# Reshaping a nanobody against the nuclease YqgF

The target was YqgF, a bacterial nuclease that processes the precursor of 16S ribosomal RNA. The site combined strand, loop and helix surfaces, with hydrophobic side chains lying beside polar and charged ones.

Target sequence: MTTEKRRWILAIDPGRAKVGYAQVYDDFSHGEMGVAELTGLSSVLKKFCKNTEDPPFAIVVGSGTASNIICKLFKNMDTGISIKFQNEKNTTLMARERYFEENPPKGLFKLIPRGLLSPGEAIDGYAAWIIGEKYMKELSKA

Starting nanobody: DVQLQESGGGLVQAGGSLRLSCAASGSLSDFYTSGWWRQAPGKEREFVARISDEGGTGLADSVKGRFTISIDSAENTLALQMNRLKPEDTAVYYCFAERVNSYWGQGTQVTVSS

Co-folded model of the target and the binder:
Amino acid sequence: MTTEKRRWILAIDPGRAKVGYAQVYDDFSHGEMGVAELTGLSSVLKKFCKNTEDPPFAIVVGSGTASNIICKLFKNMDTGISIKFQNEKNTTLMARERYFEENPPKGLFKLIPRGLLSPGEAIDGYAAWIIGEKYMKELSKA
Amino acid sequence: DVQLQESGGGLVQAGGSLRLSCAASGSLSDFYTSGWWRQAPGKEREFVARISDEGGTGLADSVKGRFTISIDSAENTLALQMNRLKPEDTAVYYCFAERVNSYWGQGTQVTVSS
Repeated sequence: MTTEKRRWILAIDPGRAKVGYAQVYDDFSHGEMGVAELTGLSSVLKKFCKNTEDPPFAIVVGSGTASNIICKLFKNMDTGISIKFQNEKNTTLMARERYFEENPPKGLFKLIPRGLLSPGEAIDGYAAWIIGEKYMKELSKA
Repeated sequence: DVQLQESGGGLVQAGGSLRLSCAASGSLSDFYTSGWWRQAPGKEREFVARISDEGGTGLADSVKGRFTISIDSAENTLALQMNRLKPEDTAVYYCFAERVNSYWGQGTQVTVSS
């Protein structure tokens, strides 16, 4: 009856102090993405996952030590949404490349090698996108 | 493809109870999420309840404490127990199951008279 909406996952790049997040669609594009302080993560999860008309069909968390804290937080929210894990090997390098693809250097910054440019905190959102993309690609093959 | 079929709807007086069931042609355990949405006449469809493959549940605030969602693995059915029904619960109730693809039932009418 209502299959017109793109299906998506909320991908999480766990950090100790800050967390990257991204909506990742079944065509591998991203929607909203960003970075949150760990202390503000519950507000981000509520925005995407509670009492919404378009929730994700899963939360996908990059595997690692900090991921356990995020999973405990999410399970206490009683959303009914599955939590899944994704290997995040090499995601930081790939995130830098994708950041500069969407945000090419401008003006005199074109002369600086990309290895010397800093994407700042925005890279954590791109890392989350890559985590979600990897998961979604593996899921499509299953 | 998976086919979903709701049953258990009907007419009930306010304060009463109904149990909806959703039978699936494929295993419900293969989905990440299954649950229920509803649509009242002239309104947008709204979330009611969902249950994950891990057994976690989520309910809309308007139904917390009154509705319970469960899966019967032996029967391969999704159930919604609806207690203390109110006229504002009147709607067509749709079951859904989702992983990458979404599957929806045709809906069952629930009418709560005052």

Numbering runs sequentially along each chain, without an antibody scheme. All structures and outcomes here are model predictions, plausible but untested by experiment.

At the start, the binder's Tyr32, in CDR1, lay against the target's Phe57, Ala58, Ser82, Lys84, Tyr135 and Leu139. CDR2 ran along target residues Thr79 to Lys84, while CDR3 reached the target's Phe57 and Leu139. Each step made one or more swaps in the working design, the best found up to that point.

## G58L

The first swap, G58L in CDR2, left the score about level and was not kept. The glycine had only grazed the target's Asp78 to Gly80, whereas leucine reached the target's Lys50. The binder's Arg50 gained a backbone hydrogen bond to target Cys49 but stopped packing against target Thr79, so gains and losses may have cancelled.

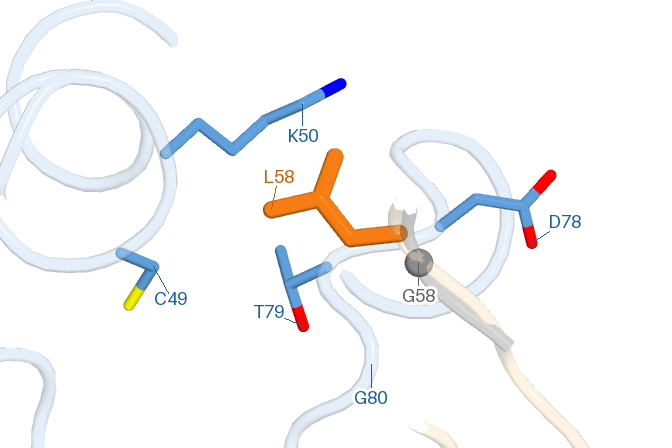
G58L near target Lys50 and Asp78 to Gly80, with the old side chain gray, the new one orange and target residues blue. Each close-up shows one of several predicted models, with close polar atoms joined by dashes; the text counts only contacts that most of the models share.

## R99L

R99L, in CDR3, was far inferior by the score and was dropped. Arginine and leucine both rested against the target's Leu139, so the contacts did not explain the loss. A hydrophobic neighbor was evidently not reason enough to choose a hydrophobic side chain.

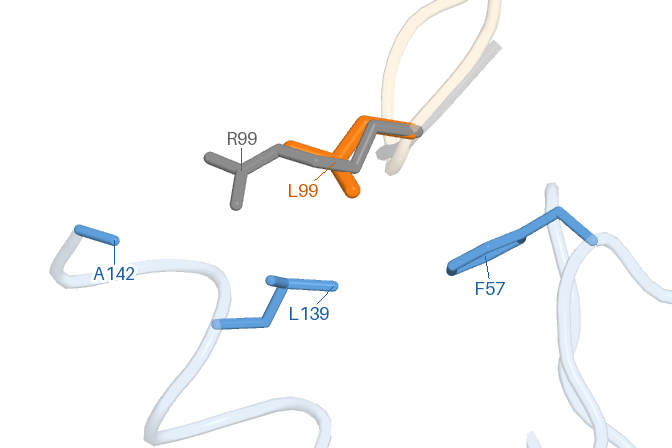
R99L with target Phe57, Leu139 and Ala142.

## R50V

With R50V in CDR2, the score judged the design far inferior. Arginine had stretched along the target's Thr79, Gly80 and Ile81, hydrogen bonding to the Thr79 backbone. The valine variant could not be placed reliably, probably because this short side chain offers neither the reach nor a hydrogen bond donor. Arginine stayed.

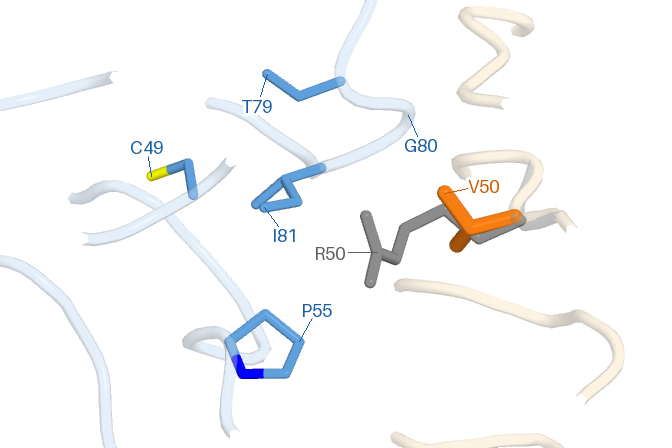
R50V, laid onto the earlier pose, with target Cys49, Pro55 and Thr79 to Ile81.

## T33K

T33K, in CDR1, proved far inferior by the score and was discarded. Threonine had only brushed the target's Phe57, Gly80 and Ser82, yet with lysine the model found no convincing arrangement. A position with little contact may still lack room for a long, charged side chain.

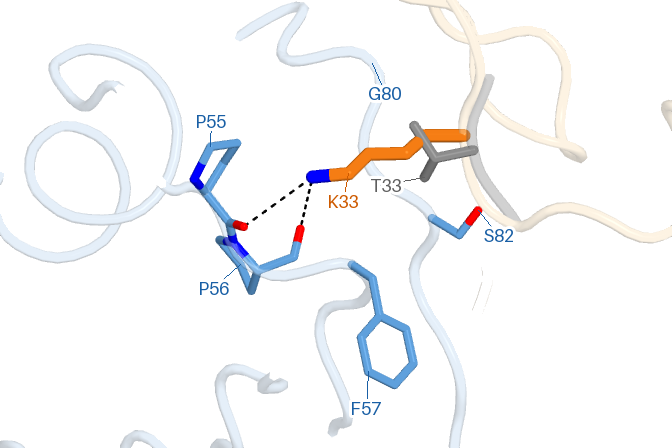
T33K with target Phe57, Gly80 and Ser82.

## Y32F, D53I and T57Q

Together, Y32F, D53I and T57Q were inferior by the score, and none was kept. Phenylalanine preserved the ring's packing but lacked the hydroxyl that had bonded to target Tyr135. Isoleucine gave up the aspartate's hydrogen bond to target Ser82 and salt bridge to target Lys84, although the binder's Glu54 took over both. Binder position 57 stayed peripheral. The blame could not be assigned to one swap.

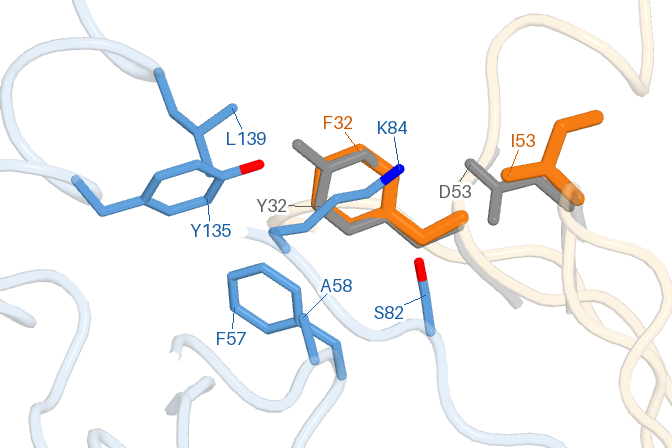
Y32F and D53I with target Phe57, Ser82, Lys84 and Tyr135.

## V100L

V100L, in CDR3, was superior by the score and became the working design. Valine had touched only the target's Leu139. Leucine, one carbon longer, also reached the target's Phe57 and Ser140, and its backbone hydrogen bonded to target Arg7. It likely covered this largely hydrophobic patch more completely.

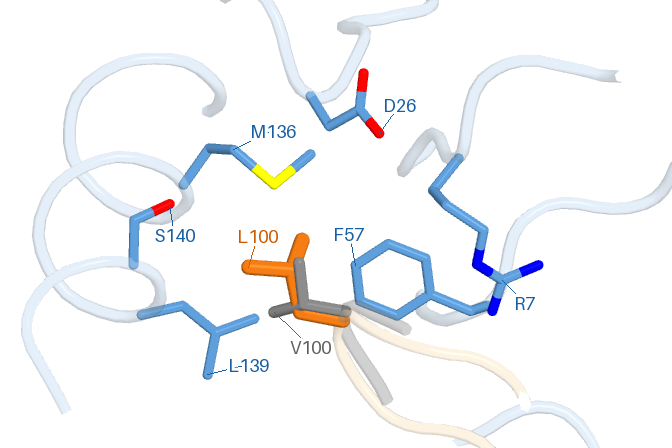
V100L with target Arg7, Phe57, Leu139 and Ser140.

## I51V

The score was essentially unchanged by I51V in CDR2, so isoleucine remained. Both side chains made only glancing contact with the target's Gly80, suggesting that the missing carbon had contributed little to the interface.

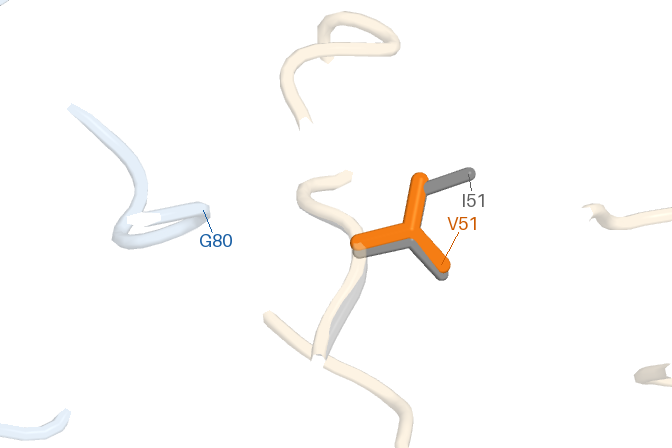
I51V beside target Gly80.

## G58L with Leu100 in place

Repeated on the new working design, G58L came out about even and was set aside. Leucine packed against the target's Lys50 and Thr79, where glycine had hardly reached, and the binder's Arg50 gained contacts. Perhaps offsetting this, the binder's Tyr32 left target Leu139, and its Ser52 lost a backbone hydrogen bond with target Gly80.

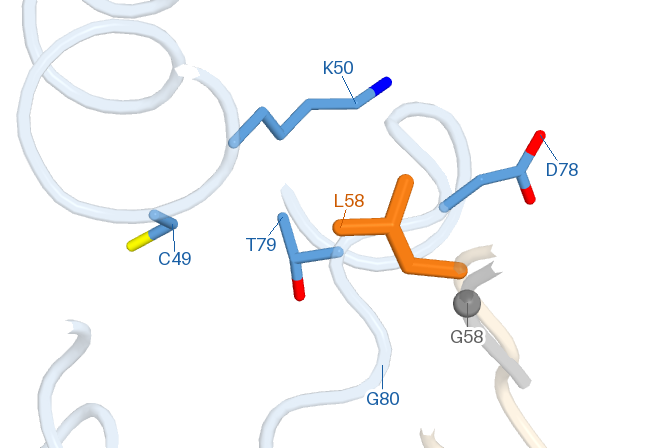
G58L with target Cys49, Lys50 and Thr79.

## T33D, S52T and L100T

The combination of T33D, S52T and L100T was far inferior by the score and was rejected. No dependable pose emerged. The swaps put a charge near target Phe57, added a branch where serine had fitted against target Gly80 and Ser82, and replaced the leucine on target Leu139 with something smaller and more polar. Any of these might have been responsible.

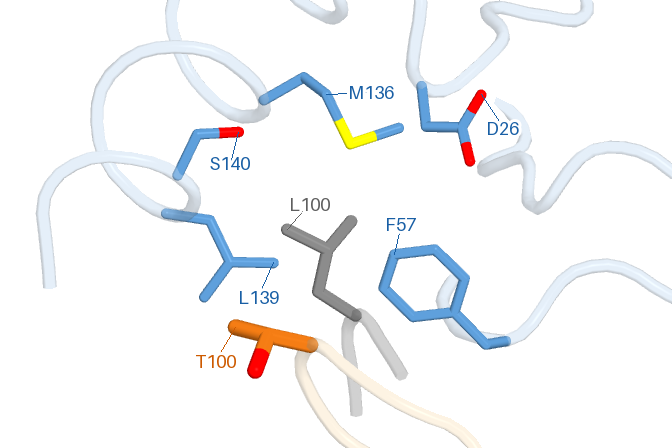
L100T, laid onto the earlier pose, with target Phe57, Leu139 and Ser140.

## G56L

G56L, in CDR2, made no real difference to the score and was not adopted. Glycine had skimmed the target's Gly80, while leucine reached the target's Lys75. Packing against a flexible lysine at the rim of the site may simply have been worth little.

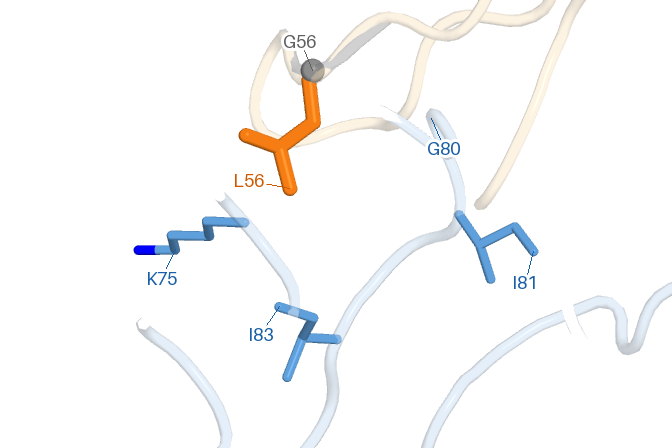
G56L with target Lys75 and Gly80.

## E54Q, G58L and S102R

By the score, E54Q, G58L and S102R together were superior, and all three entered the working design. Glutamine kept the glutamate's hydrogen bond to the backbone of target Ile83 and added packing on target Ser82. Leucine again met the target's Lys50 and Thr79. Elsewhere, the binder's framework residues Trp37 and Phe47 gained contact with target Glu53 and Thr52, respectively.

In CDR3, the new arginine sat near the target's Arg7, which serine had scarcely approached, a pairing of like charges that would ordinarily repel. The broader interface may have outweighed it. No single swap could be credited, and G58L alone had been neutral.

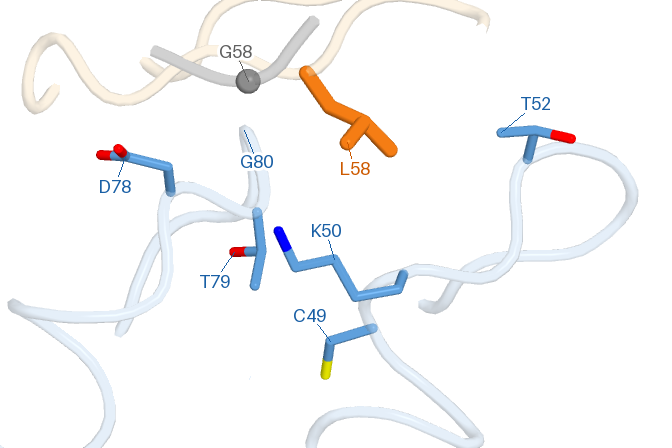
G58L with target Lys50, Thr52 and Thr79.

## D53N, Q54E and L58A

D53N, Q54E and L58A yielded a design inferior by the score, which was dropped. Uncharged asparagine kept the hydrogen bond to target Ser82 but lost the salt bridge to target Lys84. Glutamate made the same contacts as glutamine, while alanine still touched target Thr79 but fell short of target Lys50. The lost charge pair and reduced packing were both plausible causes.

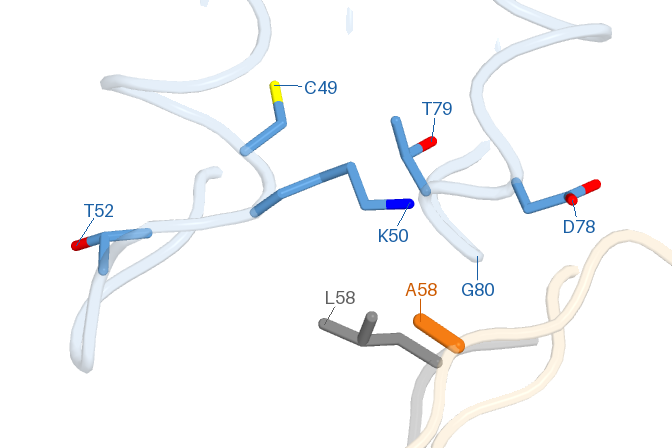
L58A with target Lys50, Thr52 and Thr79.

## T33N, Q54K and L58T

The score rated T33N, Q54K and L58T far inferior, and the working design stood. Asparagine gained hydrogen bonds to the backbone of target Phe57 and Ser82. However, lysine lost the glutamine's bond to target Ile83, and threonine lost the leucine's packing on target Lys50 and Thr79. New hydrogen bonds in one place did not rescue the set.

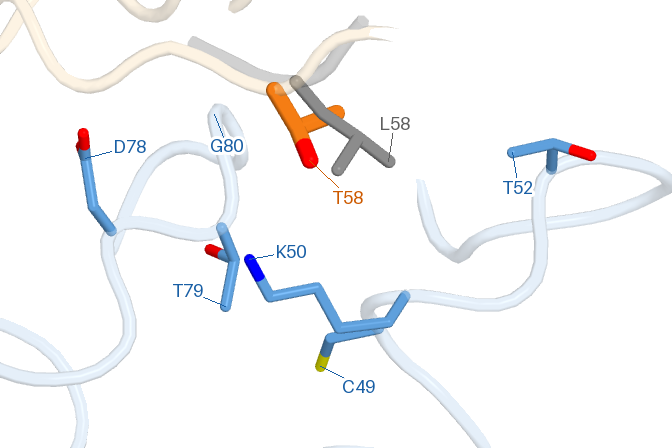
L58T with target Lys50 and Asp78 to Gly80.

## Y32K

On its own, Y32K was far inferior by the score and was discarded. Tyrosine had nestled among the target's Phe57, Ala58, Ser82, Lys84 and Tyr135, hydrogen bonding to Tyr135 and, through its backbone, to Ser82. With lysine, the pose became uncertain. A flexible chain probably could not replace the flat ring, and its charge may have clashed with target Lys84.

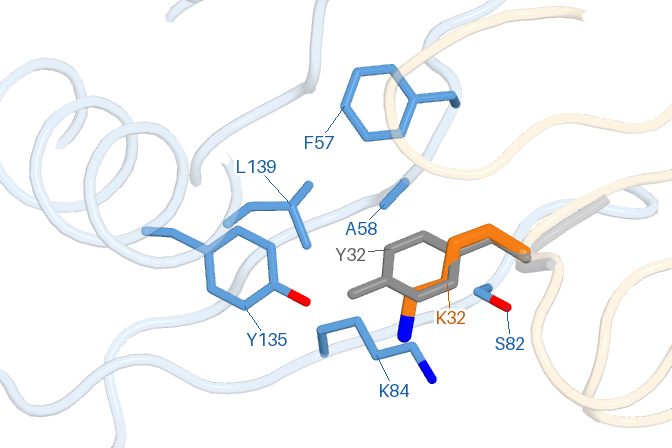
Y32K, laid onto the earlier pose, with target Phe57, Lys84 and Tyr135.

## D53S, L58D and L100F

D53S, L58D and L100F left the design far inferior by the score and were not retained. Serine still bonded to target Ser82 but not to target Lys84. Aspartate at binder position 58 lost the leucine's packing and formed no salt bridge with target Lys50. Phenylalanine reached the target's Asp26 and Met136 but gave up the leucine's contacts with target Phe57 and Arg7. Their separate effects remained unknown.

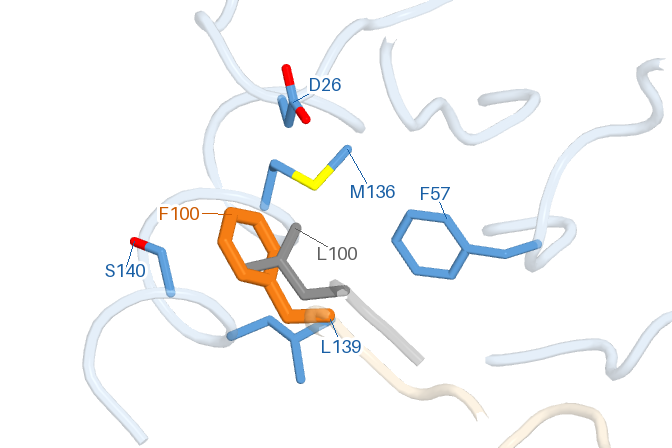
L100F with target Asp26, Phe57, Met136 and Leu139.

## D53G

Taken alone, D53G was inferior by the score, so aspartate stayed. Glycine bonded to target Ser82 through its backbone but could not form the salt bridge with target Lys84. The binder's Trp37 and Phe47 also lost their contacts, and its Arg50 lost a hydrogen bond to target Asn51. The charge pair may have helped position the whole nanobody.

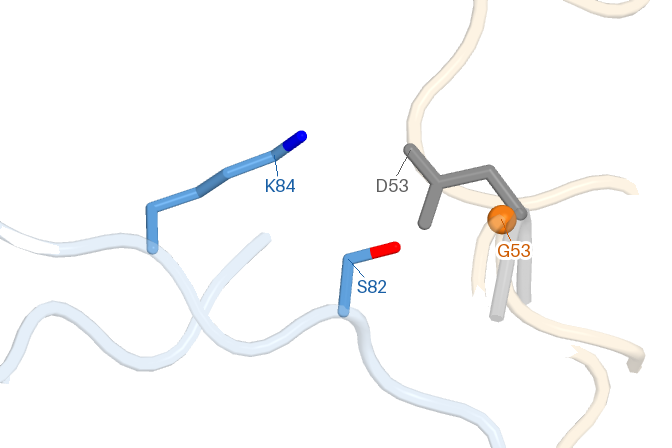
D53G with target Ser82 and Lys84.

## D53H

The score likewise found D53H inferior, and it was not kept. Histidine hydrogen bonded to both target Ser82 and Lys84 and packed against the lysine, but the salt bridge was gone, along with the same distant contacts. Every replacement here had removed the negative charge, suggesting that hydrogen bonding was an incomplete substitute.

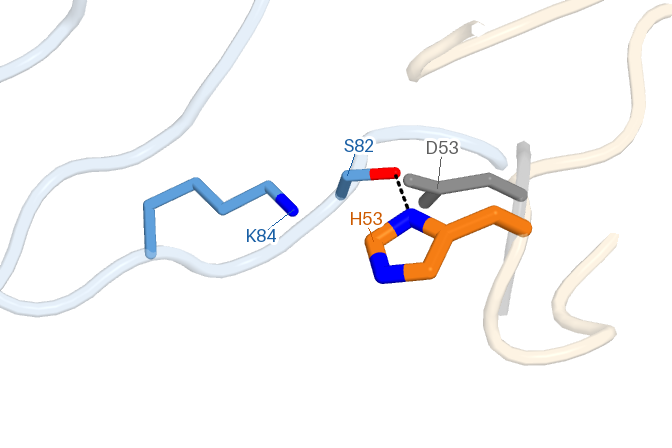
D53H with target Ser82 and Lys84.

## Y32I, T57D and L58I

Y32I, T57D and L58I came out far inferior by the score and were rejected. Isoleucine at binder position 32 touched the target's Phe57, Lys84 and Leu139 but lost the tyrosine's contacts with target Ala58, Ser82 and Tyr135. Binder position 57 remained marginal, and isoleucine at 58 kept target Thr79 but missed target Lys50. Losing the ring was a likely contributor, though it was not isolated.

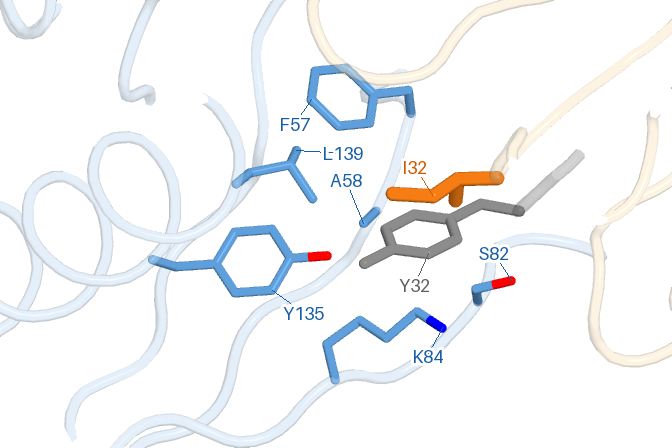
Y32I with target Phe57, Ala58, Ser82, Lys84 and Tyr135.

## The resulting design and what the target favored

The best design carried V100L, E54Q, G58L and S102R. It was far superior to the start by the score, and its interface was predicted with confidence.

Final sequence: DVQLQESGGGLVQAGGSLRLSCAASGSLSDFYTSGWWRQAPGKEREFVARISDQGGTLLADSVKGRFTISIDSAENTLALQMNRLKPEDTAVYYCFAERLNRYWGQGTQVTVSS

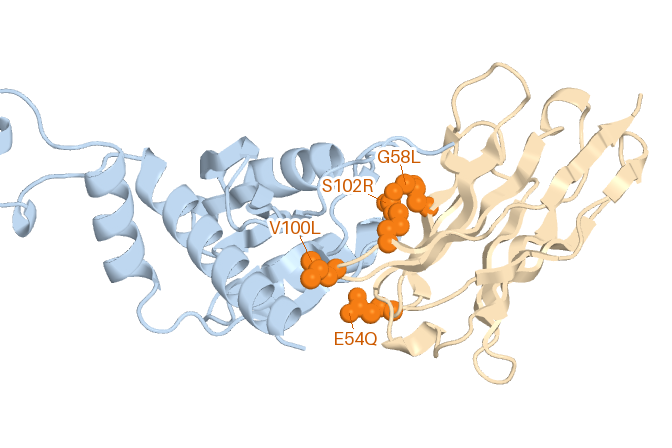
The final complex, with the target pale blue, the binder pale orange and side chains changed from the start as orange spheres.

The predictions favored a binder anchored by an aromatic ring, backbone hydrogen bonds and a well-placed charge. At binder position 32, they favored tyrosine, lying against target Phe57 and bonding to target Tyr135. At 50, they favored arginine, long enough to reach the target backbone at Cys49, Asn51 and Thr79. At 53, they favored aspartate, paired with target Lys84 and Ser82. At 100, leucine suited the patch formed by target Phe57 and Leu139 better than valine did. Arginine was preferred to leucine at 99, for reasons the contacts did not reveal.

The binder's Gln54, Leu58 and Arg102 were supported only as a group, while its positions 51 and 56 tolerated the swaps tried. The predictions argued against lysine at binder positions 32 or 33, shortening the binder's Arg50, and removing the charge of its Asp53. Extra contacts at the rim brought little by themselves, and the favored designs added packing while keeping those central anchors in place.